The target was a Sel1 repeat family protein from Mesosutterella multiformis, with this sequence: MNGKLGDEMKKDGIPFLEKAAEANDPYGTLNFGLAYLSGTVIALDREKGKALVKKAADLGSDDAASMLESLA

The starting binder was an antibody Fv, numbered sequentially along each chain: VH: QVQLQESGPGLVKPSETLSLTCTVSGGSMDNAYLSWIRQPPGKGLEWIGYIDDSGSTNYNPSLKSRVTISVDTSKKQFSLKLSSVTAADTAVYYCARAHSFFGLPLIIIWGQGTMVTVSS VL: QSALTQPASVSGSPGQSITISCTGTSSDVGDLDFVSWYQQHPGKAPKFMIYDQPDGTSGVSNRFSGSKSGNTASLTISGLQAEDEADYYCSSYIGDVPGAFGGGTKLTVL

Every structure and outcome here was a prediction, and none was checked by experiment.

The first candidate changed heavy His99 to Gln, in CDR-H3, and this was expected to hurt binding. Histidine had rested against target Tyr27, Leu30 and Asp63 while hydrogen bonding to target Asn31. Glutamine kept the hydrogen bond and the Leu30 contact but lost the other two. That suggested the bond alone could not stand in for the ring.

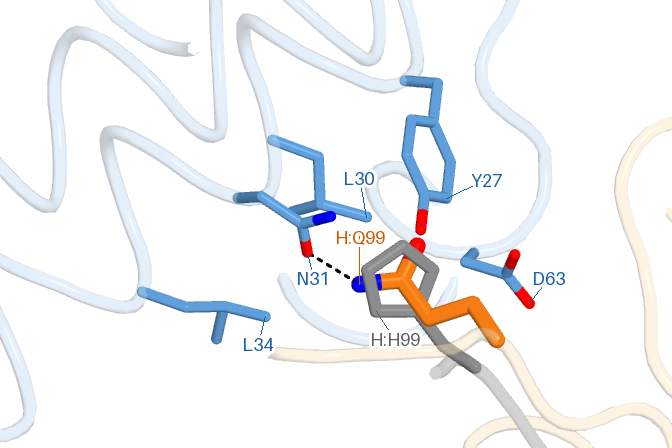
Heavy His99 (gray) to Gln (orange), with target Tyr27, Leu30, Asn31, Leu34 and Asp63 in blue. In every panel, a dashed line is a polar contact in that particular model; a bond that most other predictions lack is treated as absent in the text.

Next came heavy His99 to Leu, which was also expected to hurt. Of the histidine's partners, only target Leu30 remained, and a hydrocarbon side chain could offer no hydrogen bond to target Asn31. A few contacts came and went elsewhere, and the starting design stayed the parent.

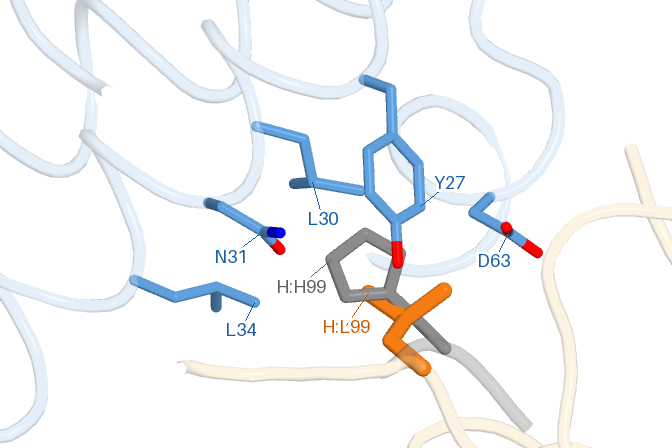
Heavy His99 to Leu, beside target Tyr27, Leu30, Asn31, Leu34 and Asp63.

The third candidate combined heavy Phe101 to Leu with heavy Ile108 to Val, both in CDR-H3. Together they were expected to hurt. Phenylalanine had covered target Asn31, Leu34 and Ala35, whereas leucine reached only Asn31. Valine held on to target Met67 but let go of Asp63, and the binder shifted. Both smaller side chains touched less of the target, so neither could be blamed alone.

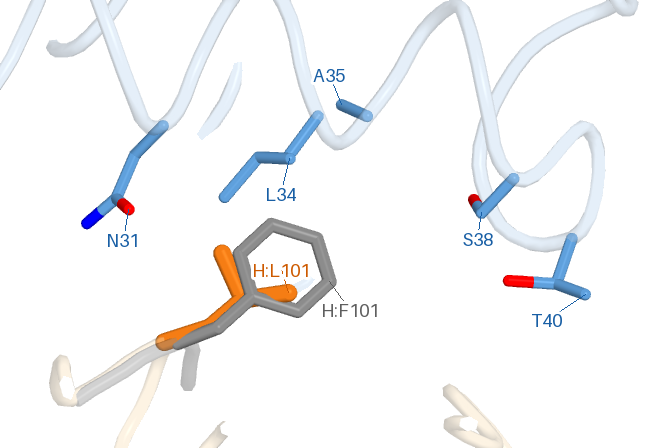
Heavy Phe101 to Leu, near target Asn31, Leu34, Ala35, Ser38 and Thr40.

Changing heavy Phe102 to Asp, in the same loop, was expected to hurt. The ring had nestled against target Leu5, Lys10 and Leu17, while aspartate only grazed target Gly6 and Met9 in an altered pose. A nearby lysine might have seemed to invite an acid, but its long carbon stem and the two leucines probably made this patch better suited to a large nonpolar group.

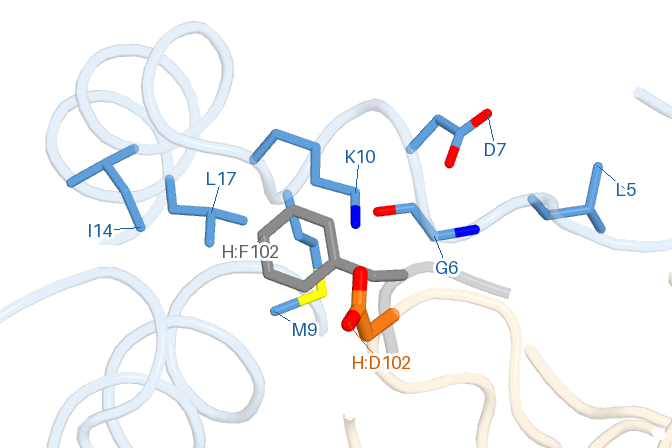
Heavy Phe102 to Asp, among target residues including Leu5, Gly6, Met9, Lys10 and Leu17.

Then came heavy Leu104 to Asn, still in CDR-H3, and the change was expected to help. Neither side chain touched the target steadily, so direct contacts did not explain the gain. The binder settled differently: light Asp33 met target Lys4 and gave up a backbone hydrogen bond to target Thr40, while heavy Gln1 stopped packing against target Glu69. This candidate became the parent.

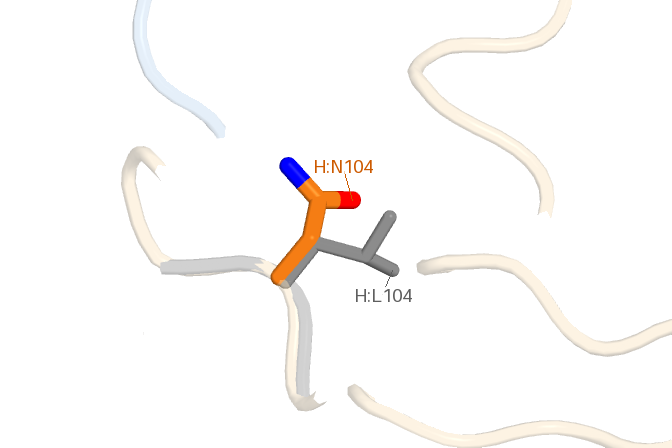
Heavy Leu104 to Asn, with no target residue near enough to draw.

The sixth candidate paired heavy Ser100 to Gln, in CDR-H3, with light Asp52 to Phe, in CDR-L2, a combination expected to hurt. Heavy position 100 kept its hydrogen bonds to target Tyr27 and Asn31, which ran through its backbone. Light Asp52 had no stable partner in this parent, and phenylalanine found target Leu37, Lys50 and Leu71. However, the pose moved and light Asp33 lost target Lys4. Added packing was no guarantee of improvement, and the effects of the two changes could not be separated.

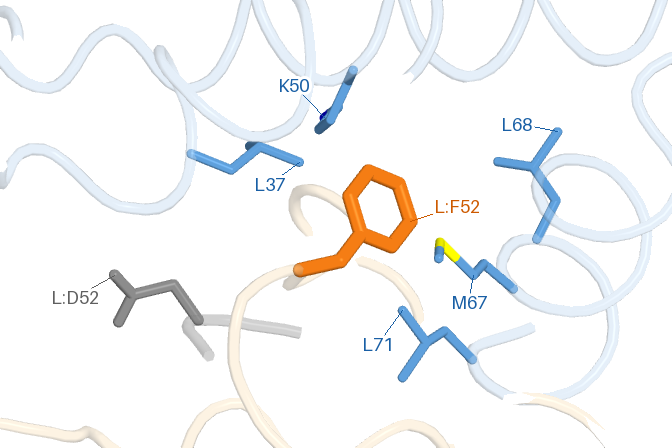
Light Asp52 to Phe, with the old binder overlaid on the new pose, near target Leu37, Lys50, Met67, Leu68 and Leu71.

Heavy His99 to Ser followed, and it was expected to hurt badly. Where histidine had packed broadly and made a hydrogen bond, serine merely brushed target Leu30, Asn31 and Asp63. The binder moved, and neighboring heavy Ser100 lost its backbone bond to target Tyr27. The histidine may therefore have braced this stretch of the loop as well as filling space.

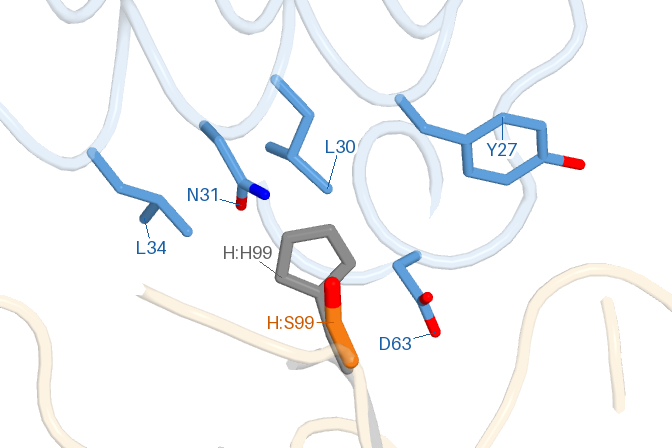
Heavy His99 to Ser, facing target Tyr27, Leu30, Asn31, Leu34 and Asp63.

What about heavy Phe101 to Tyr? That single added hydroxyl was expected to hurt. The ring still lay on target Asn31, Leu34 and Ala35, and the residue even gained a hydrogen bond to the Ala35 backbone. But it lost the contact with target Ser38 seen in this parent, while heavy Asn31 parted from target Tyr27 and light Asp33 from target Lys4. Accommodating the hydroxyl may have cost more than its bond returned.

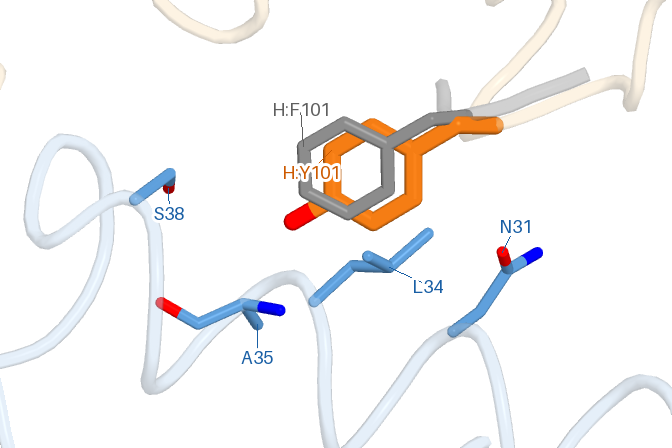
Heavy Phe101 to Tyr, against target Asn31, Leu34, Ala35 and Ser38.

Over in CDR-L3, light Gly95 to Val was expected to hurt. Glycine had only skimmed target Asn2, and valine made no lasting contact. Light Val29 and Asp31 gained polar interactions with target Lys4 and Lys10, respectively, but light Asp33 left target Lys4 and approached target Asp7. Repulsion between those acids, or the loss of glycine's flexibility, could have contributed, though the contacts gave no clear answer.

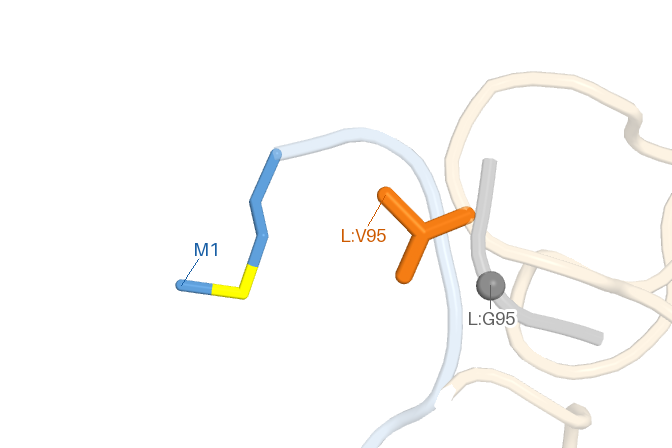
Light Gly95 to Val, shown with target Met1.

The tenth candidate changed heavy Ile108 to Ser, which was expected to help. Isoleucine had simply leaned on target Asp63 and Met67. Serine kept both contacts and added a hydrogen bond to Asp63, plus one from its backbone to target Ser66. Heavy Leu106 also reached target Met67, and the backbone of light Phe48 bonded to target Ser70. A small hydroxyl apparently suited this polar spot, and perhaps let its neighbors draw closer. The new parent carried heavy Asn104 and Ser108.

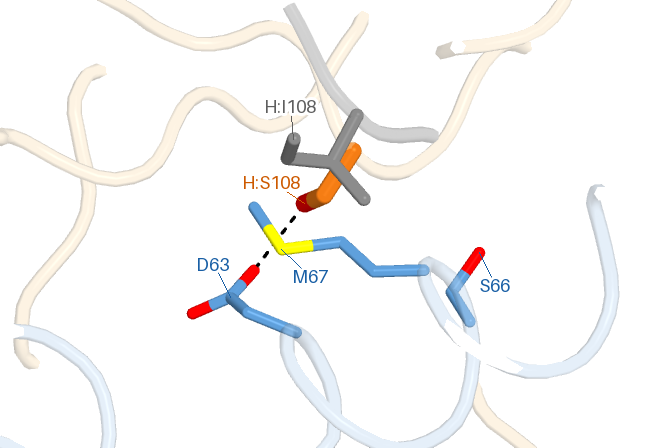
Heavy Ile108 to Ser, alongside target Asp63, Ser66 and Met67.

At the base of CDR-H3, heavy Arg97 to Glu reversed a charge, and it was expected to hurt a great deal. Arginine had lain against target Asp63 and formed a salt bridge with it, whereas glutamate hardly touched it. The likely cause was that an attractive pair had become two negative charges. Heavy Ile109 also slid from target Ser66 to Asp63.

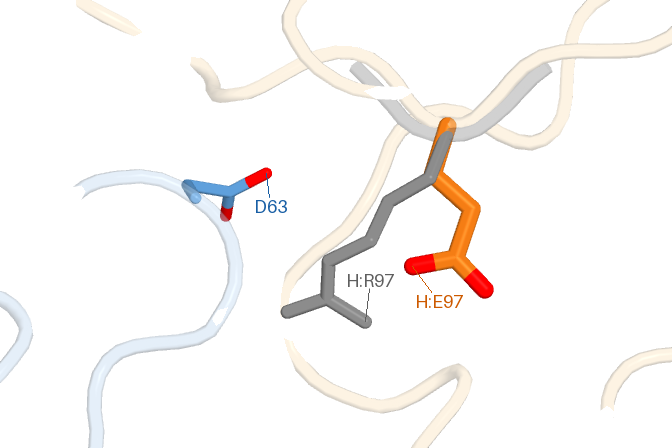
Heavy Arg97 to Glu, opposite target Asp63.

Heavy Asp53 to Asn, in CDR-H2, was expected to make little difference. Neither residue engaged the target consistently, which probably explained why removing the charge mattered so little. Light Ile50 traded target Met67 for Ser70, and the change was not carried forward.

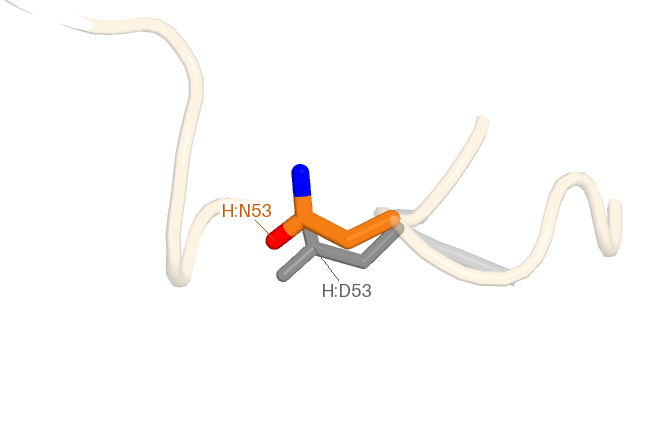
Heavy Asp53 to Asn, with no target residue within drawing range.

The next candidate made the heavy Phe101 to Leu change by itself. It was expected to hurt. Leucine retained target Asn31 and Leu34 but fell short of Ala35. New contacts from heavy Phe102 and light Phe34 evidently did not compensate, and light Ile50 lost target Met67. A broad, flat ring seemed to fit this helix face better than a branched chain.

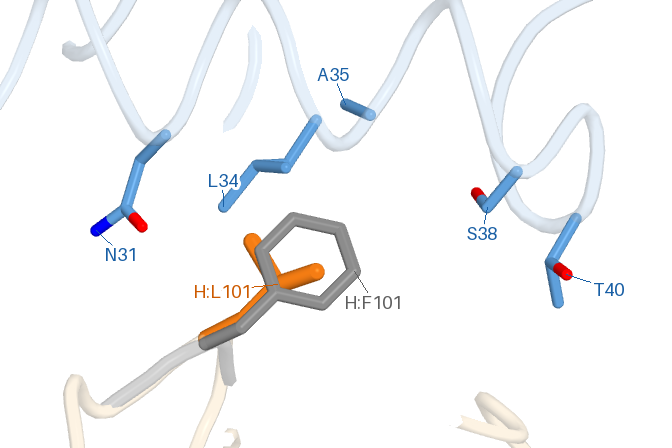
Heavy Phe101 to Leu, with target Asn31, Leu34, Ala35, Ser38 and Thr40.

Heavy His99 to Leu then arrived together with heavy Phe101 to Asn, and the pair was expected to hurt severely. In a shifted pose, leucine touched target Tyr27, Leu30, Leu34, Asp63 and Met67, but lacked the histidine's hydrogen bond to target Asn31. The new asparagine bonded to that residue instead, yet kept only Leu34 of the ring's packing partners. Heavy Phe102 also left target Leu5 and picked up other contacts. Losing both rings probably reseated the loop, though each change's share was unclear.

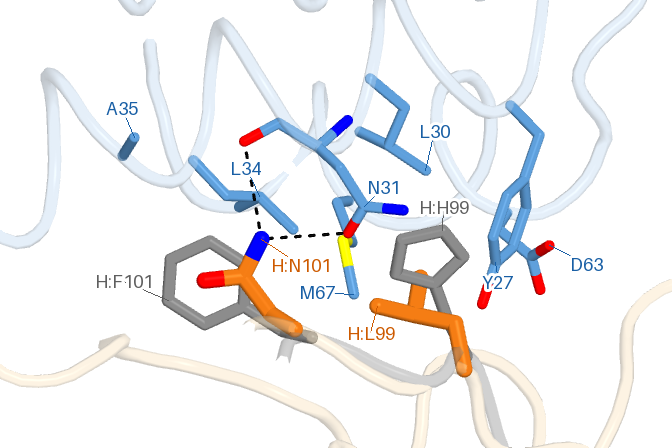
Heavy His99 to Leu and heavy Phe101 to Asn, amid target Tyr27, Leu30, Asn31, Leu34, Ala35, Asp63 and Met67.

Another candidate joined heavy Asp30 to Glu, in CDR-H1, with light Pro54 to Ser, in CDR-L2. These changes were expected to help. Heavy position 30 had no steady contact before or after. The proline had none in this parent either, but serine settled against target Leu37. As the pose adjusted, heavy Phe102 gained target Ile14, light Phe34 gained target Lys10 and Val41, and light Ile50 lost target Met67. Removing proline may have freed the loop, but neither change was tested alone. Both were kept.

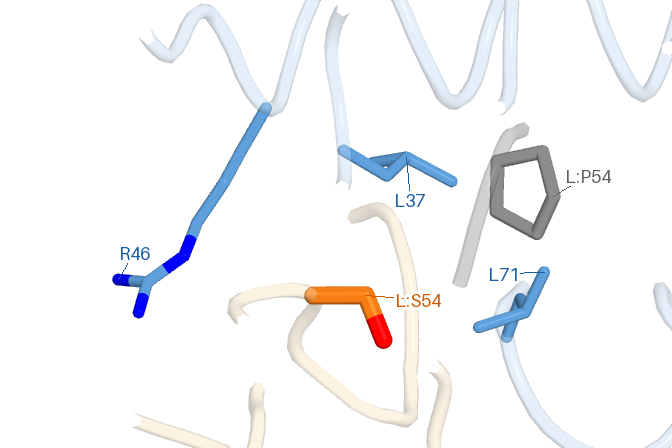
Light Pro54 to Ser, with the old binder overlaid on the new pose, near target Leu37, Arg46 and Leu71.

That candidate was the best overall, carrying heavy Asp30 to Glu, heavy Leu104 to Asn, heavy Ile108 to Ser and light Pro54 to Ser. Its interface was modelled with confidence, and it was predicted to be far better than the start. Its sequence was: VH: QVQLQESGPGLVKPSETLSLTCTVSGGSMENAYLSWIRQPPGKGLEWIGYIDDSGSTNYNPSLKSRVTISVDTSKKQFSLKLSSVTAADTAVYYCARAHSFFGNPLISIWGQGTMVTVSS VL: QSALTQPASVSGSPGQSITISCTGTSSDVGDLDFVSWYQQHPGKAPKFMIYDQSDGTSGVSNRFSGSKSGNTASLTISGLQAEDEADYYCSSYIGDVPGAFGGGTKLTVL

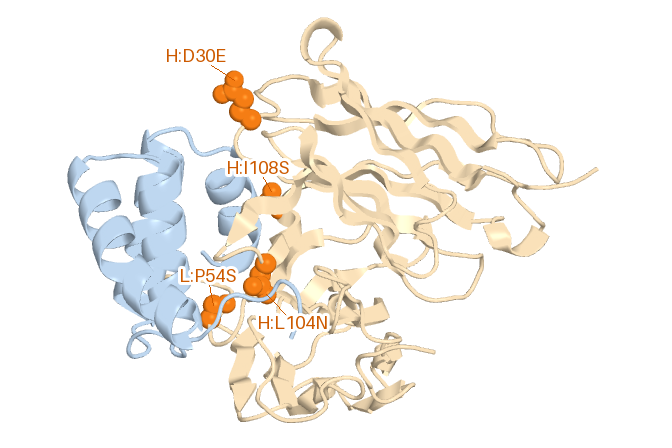
The whole final complex, with the target in pale blue, the binder in pale orange and the changed side chains as orange spheres.

So what did this target want? The predictions favored an interface centered on CDR-H3. They preferred a positive charge at heavy 97, where arginine paired with target Asp63, and histidine at heavy 99, which combined ring packing with a hydrogen bond to target Asn31. They favored phenylalanine at heavy 101, over target Asn31, Leu34 and Ala35, and again at heavy 102, against the greasy patch of target Leu5, Ile14 and Leu17. Polar residues did better at two other places: serine at heavy 108, bonding to target Asp63 and Ser66, and asparagine at heavy 104, with no steady contact at all.

In the best model the light chain widened that footprint. Light Asp33 and Asp55 formed salt bridges with target Lys10 and Lys50, respectively, and CDR-L2 ran along target Leu37 and Ser38, although light Ser54 was favored only in company with heavy Glu30. The predictions argued against acids at heavy 97 or 102, against giving up the rings at heavy 99 or 101, and against tyrosine at heavy 101 or valine at light 95.